Interviewer: The target is bacterial translation initiation factor IF-1: MPKSKPNVIEVEGTVIEALPNAMFKVELANGHRLLAHVSGKMRMNFIRILAGDRVTVELSPYDLTRGRIVYRYK

The starting binder is a nanobody: QLQLVESGGGLVQAGGSLRLSCTASGSADAMGWFRQGPGKEREFVAVIFWSDGAAYYVDSVKGRFTISRDNAKNTLYLQMNSLKSEDTAVYYCAAIRRRGFTSTIYWGKGTRVTVSS

Backbone model:
């Protein structure tokens, strides 16, 4: 049986802007904006994130302004 | 400071329903519910963004719990249906205020939910 991830919210969004220190501004479909870093796995696989990219973000329920990009569509 | 007052907890049979309420003394950008079962760490249950009502849930409650809000009353609700013994916990209301790209979380005192078999 698949395990649920405790204490994360998985959301989809669009990258608006690359920021310093490997951070990205991401906007969800509801207009909510957050800061996200790319996962270590994606960095190790040289996955480049650009403005306009659709992504999956693991969002902290304790801080809805911060997340981790774990997947890039296309 | 932001004050949160929960109500609606109690004892209920498995398969039953309860509705929790939480009234906030001021505005928040999002509000949600967390719970802490016996011997467990506090875990996320559900959150709703206050401006547009977008809601997110932990997988274990999807389809059974519904989070909602009443903007005029600054009141958050959690409708809990098809309750299971593993839902037994103290349920905490939480409110999140954002300042730029930082946030502060405020906690209520909790309301106890016991689901008996």

Where is the site?

Designer: It spans target strands carrying I9 to V11, K25, H32 to L35 and R66, and loops containing N7, N30 and S60 to T65. Numbering is sequential along each chain, without an antibody scheme. All structures and binding effects here are computed predictions, not laboratory measurements.

Interviewer: With the start as our reference, what do the binder edits F101I and S103T do?

Designer: The start has no reliable placement, so its contacts are unknown. This design ranks worse. It also lacks a settled pose, leaving no contacts to explain the effect of the two beta-branched side chains.

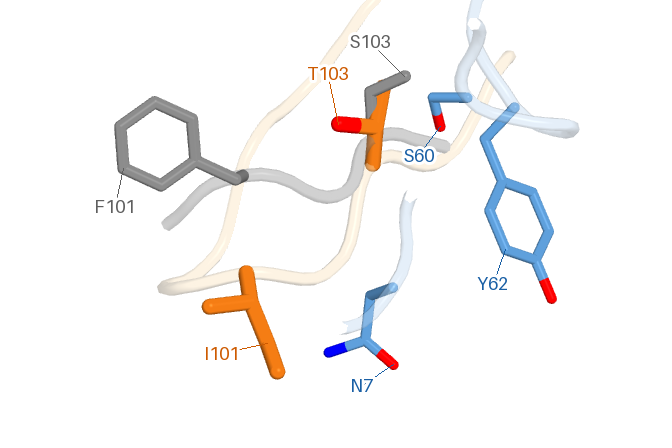
F101I and S103T near target N7, S60 and Y62, with the old binder laid onto the new pose, old side chains gray, new ones orange and target residues blue. Only one of the repeated predictions is pictured each time, with dashes for its possible hydrogen bonds; the text goes by what most predictions agree on, which may be fewer bonds.

Interviewer: What about A30W with F49Y?

Designer: Again, neither old residue has assignable contacts. The rank is essentially unchanged, and the start stays the reference. An added indole and hydroxyl leave the placement uncertain.

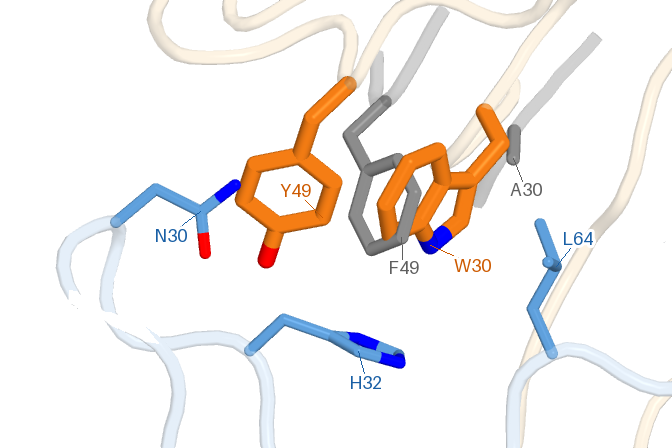
A30W and F49Y near target N30, H32 and L64.

Interviewer: And D52S with A54S?

Designer: From that same unplaced start, the design ranks better and becomes the reference. A credible pose emerges: binder S54 rests against target N30 and hydrogen-bonds to it, while binder S52 grazes target N30 and H32. Removing a charge or adding a hydroxyl could suit this polar patch, but the edits cannot be separated.

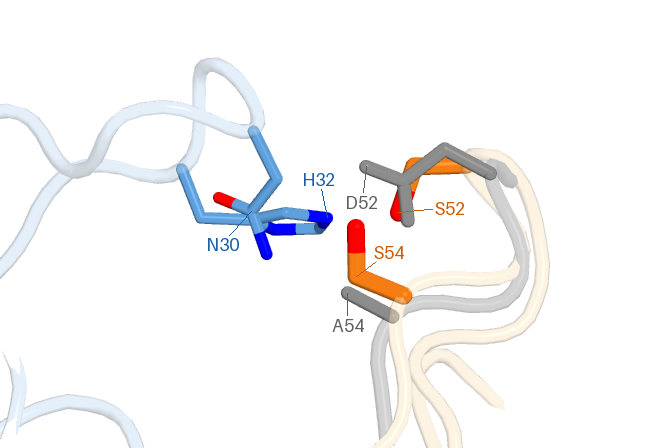
D52S and A54S beside target N30 and H32.

Interviewer: What happens with S52L?

Designer: The serine only skims target N30 and H32. With leucine, the design ranks far lower. The pose becomes uncertain, perhaps because a bulky hydrocarbon fits poorly at this polar edge.

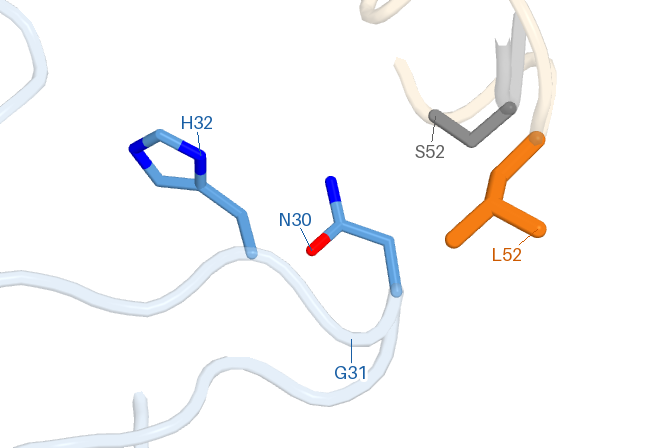
S52L beside target N30, G31 and H32.

Interviewer: How does S54T fare?

Designer: The serine packs and hydrogen-bonds with target N30. The modelled interface improves, and T54 is carried forward. Threonine keeps the packing without that bond, while hydrogen bonds appear from binder S52 to target N30 and from binder R98 to target H32. The extra methyl may shift the binder into a better fit.

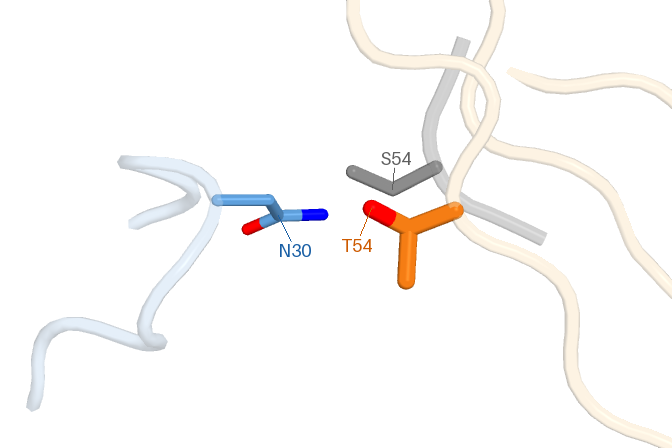
S54T beside target N30.

Interviewer: What about G100L together with F101R?

Designer: Binder G100 brushes target T65. F101 lies against target K25, R33, L34 and L35, and its backbone hydrogen-bonds to T65 and R66. The pair is expected to reduce affinity greatly. No dependable pose remains. Arginine may be repelled by the positive residues nearby, or replacing glycine may strain the loop.

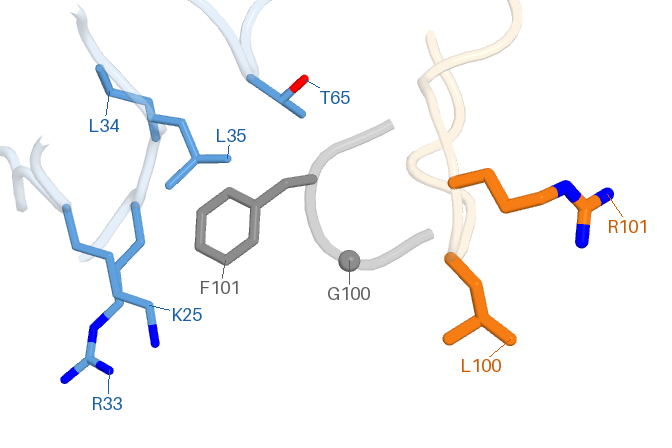
G100L and F101R laid onto the earlier design's pose, near target K25, R33, L34, L35 and T65.

Interviewer: And F101V with T102Y?

Designer: Binder F101 covers that strand patch, while T102 has only a glancing contact with target T65. This design ranks far worse. Valine retains a backbone bond to target R66 but none of the packing, and tyrosine still only skims T65. The hydrogen bonds from binder S52 to target N30 and from R98 to H32 also go. Losing the ring is a plausible cause, though the tyrosine could contribute.

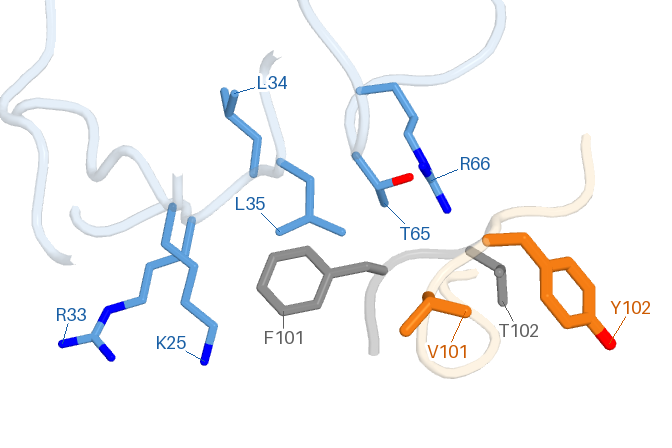
F101V and T102Y near target K25, R33 to L35, T65 and R66.

Interviewer: What does F101L do by itself?

Designer: It replaces the ring lying across target K25 and R33 to L35, and the design is predicted to bind much more weakly. Leucine makes only faint contact with target L35, T65 and R66. Hydrophobicity alone seems insufficient: a broad, flat ring probably covers this surface, including the hydrocarbon stems of lysine and arginine, better than a branched chain.

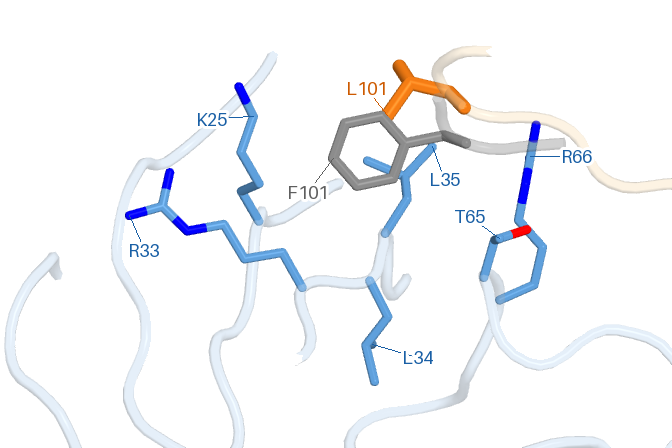
F101L near target K25, R33 to L35, T65 and R66.

Interviewer: How about I105S?

Designer: The isoleucine leans on target Y62. The modelled interface deteriorates sharply. The binder has no clear placement, suggesting that a small polar residue cannot replace the nonpolar cover for that ring.

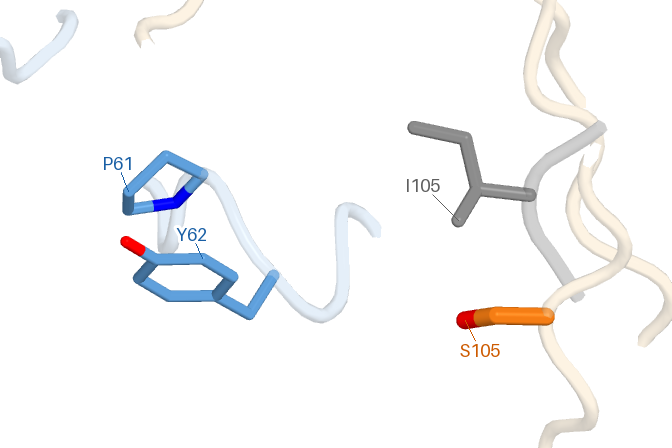
I105S beside target P61 and Y62.

Interviewer: What does Y56F change?

Designer: It removes the hydroxyl from a ring resting on target I9 and V11. The design ranks far lower, and its pose is uncertain. The contacts do not explain this, since phenylalanine could offer similar packing.

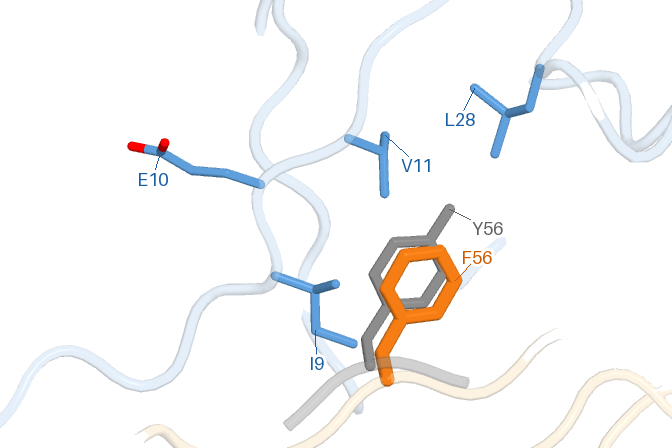
Y56F near target I9, E10, V11 and L28.

Interviewer: And Y56N combined with R98S?

Designer: Binder Y56 covers target I9 and V11. R98 packs against target H32 and T65, hydrogen-bonding to H32 and the R33 backbone. Predicted binding is much weaker, with no trustworthy pose. Shortening both side chains probably removes support in two places, in unknown proportions.

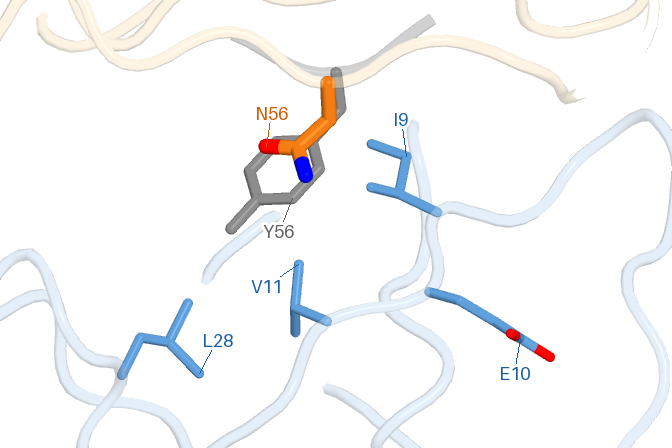
Y56N near target I9, E10, V11 and L28.

Interviewer: What about R98I with I105Y?

Designer: Binder R98 has those contacts with target H32, R33 and T65, and I105 meets target Y62. The pair is expected to enhance affinity, and both edits enter the reference.

I98 now sits against target L64. Y105 lies along target P61, Y62 and D63, hydrogen-bonding to the backbones of P61 and D63. Binder F101 adds packing with target T65, and binder S103 gains packing with D63 and a bond to the L64 backbone, although S52 loses its bond to target N30. A closer fit around this target loop probably outweighs the lost bonds, but the credit belongs to the pair.

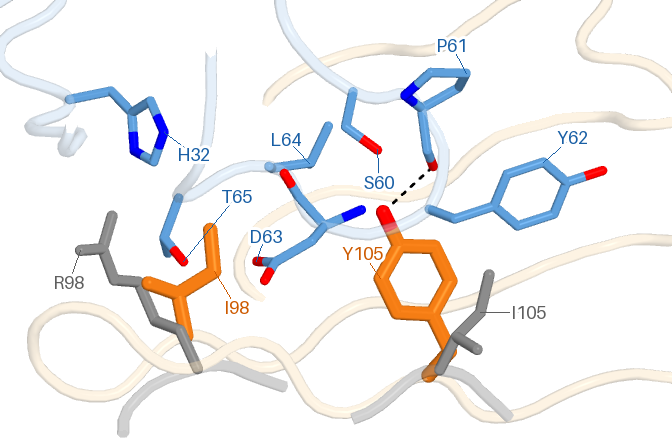
R98I and I105Y near target H32 and S60 to T65.

Interviewer: From there, what does Y105E do?

Designer: The tyrosine spans target P61 to D63. With glutamate, the design ranks worse. E105 scarcely reaches target Y62, binder I98 shifts from target L64 to T65, and F101 and S103 lose their packing with T65 and D63, respectively. Glutamate lacks both the ring and the hydrogen-bond donor, and target D63 may repel it.

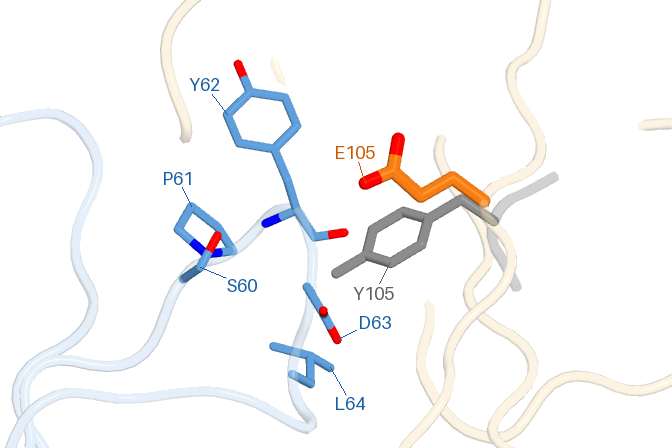
Y105E beside target S60 to L64.

Interviewer: How does Y56N fare with T102A?

Designer: Binder Y56 rests on target I9 and V11, and T102 grazes T65. The modelled interface deteriorates greatly. Asparagine keeps target I9 and bonds to the E10 backbone but loses V11, while alanine still grazes T65. Binder F101 loses its T65 packing, and S103 its D63 packing and L64 bond. The new hydrogen bond may be a poor trade for a ring, though T102A could share the blame.

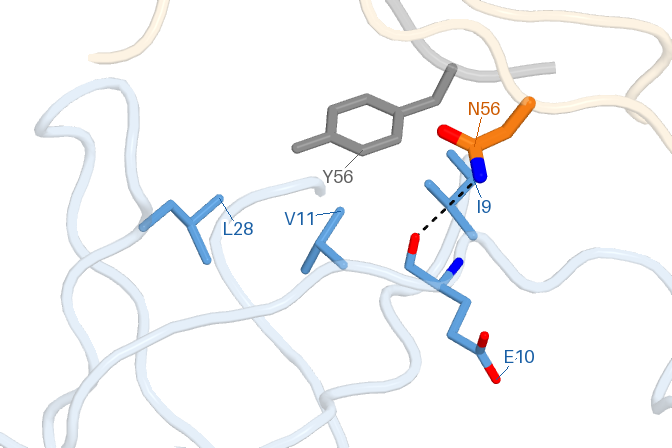
Y56N alongside target I9, E10, V11 and L28.

Interviewer: And I98L with F101D?

Designer: Binder I98 contacts target L64, and F101 covers the strand patch and T65. This design ranks lower. Leucine only brushes target H32, L64 and T65, and aspartate keeps just a backbone bond to T65. Despite the positive charges nearby, a short acid apparently cannot stand in for the ring, although the altered branching at 98 may matter too.

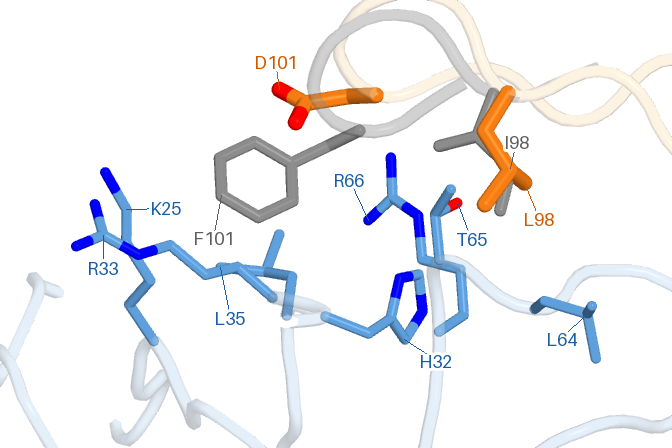
I98L and F101D near target K25, H32, R33, L35 and L64 to R66.

Interviewer: What happens with F49N and S103V?

Designer: Binder F49 sits against target H32 and L64. S103 packs with target D63 and hydrogen-bonds to it and to the L64 backbone. A large loss of affinity is predicted, and the binder cannot be placed reliably. Losing the ring, the hydroxyl or both could be responsible.

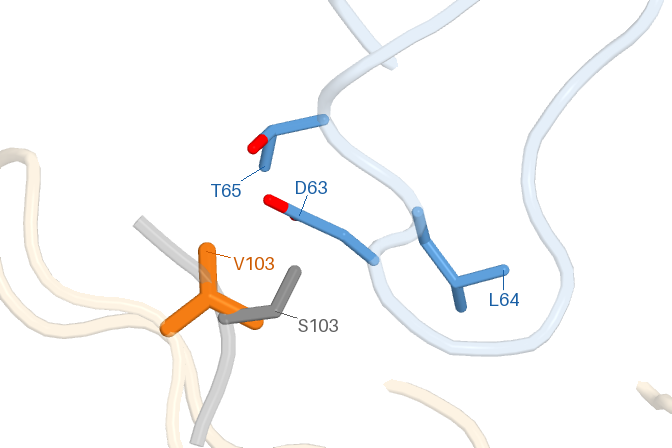
S103V laid onto the earlier design's pose, beside target D63, L64 and T65.

Interviewer: What about F49L alone?

Designer: That replaces the ring bridging target H32 and L64, and the design ranks far worse. Leucine finds no consistent partner. Binder F44 loses target N7 and I9, and Y56 loses V11, while binder D29, F44 and V47 pick up target H32, Y62 and I9, respectively. Such scattered changes suggest that F49 helps set how the whole binder sits.

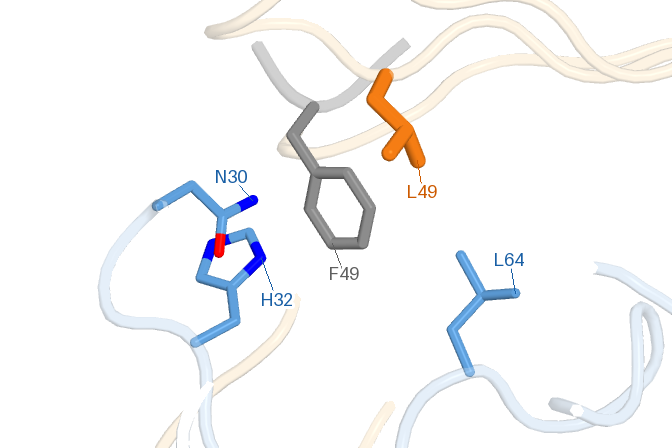
F49L near target N30, H32 and L64.

Interviewer: And S103Y?

Designer: The serine bonds to target D63 and the L64 backbone. This design is predicted to bind more weakly. Tyrosine instead bonds to the target Y62 backbone and lies against D63 and T65, but binder I98, F101 and Y105 lose their packing with target L64, T65 and D63, respectively. Its bulk probably displaces its neighbours.

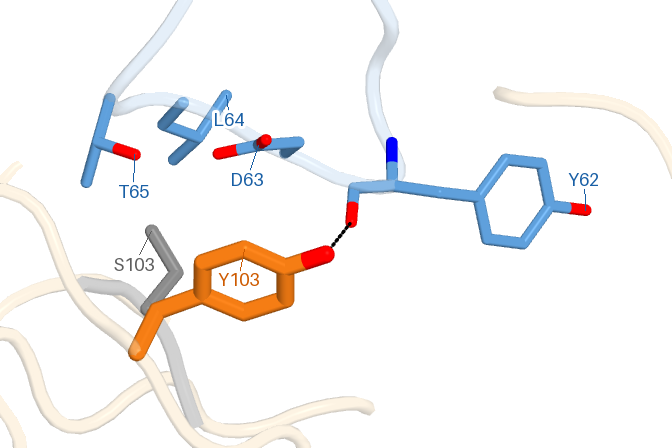
S103Y beside target Y62 to T65.

Interviewer: Which design ranks highest overall?

Designer: The one carrying D52S, A54T, R98I and I105Y relative to the start: QLQLVESGGGLVQAGGSLRLSCTASGSADAMGWFRQGPGKEREFVAVIFWSSGTAYYVDSVKGRFTISRDNAKNTLYLQMNSLKSEDTAVYYCAAIRIRGFTSTYYWGKGTRVTVSS

It ranks far better than the start, and its interface is predicted with confidence.

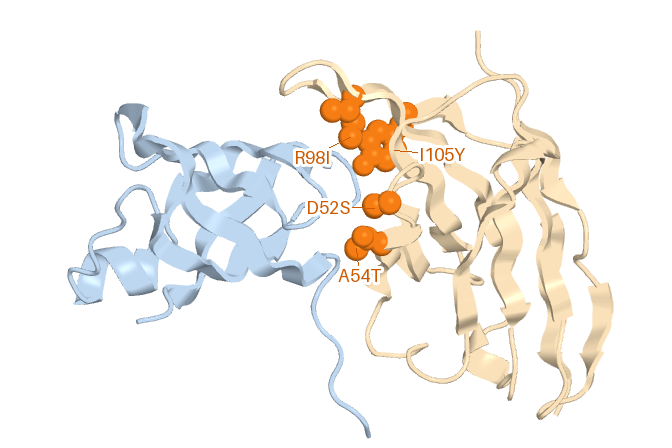
The whole final complex, with the target pale blue, the binder pale orange and side chains that differ from the start as orange spheres.

Interviewer: What does this target want from a binder?

Designer: The predictions favor aromatic rings over its strands: binder F101 on target K25 and R33 to L35, F49 bridging H32 and loop residue L64, and Y56, hydroxyl included, on I9 and V11.

Along the target loop from P61 to T65, they favor packing combined with hydrogen bonds to its backbone: a small hydroxyl residue at binder 103, and tyrosine at 105 paired with nonpolar I98. Binder F34, R42, F44, I96 and W107 also contact this loop, though no edit tests them. Near target N30, small neutral polar residues are preferred, as in binder S52 and T54.

They disfavor leucine in place of the rings at 49 and 101, bulk at 52 or 103, and serine or glutamate at 105. Charged residues at 101 also rank poorly, though they appear only alongside other edits.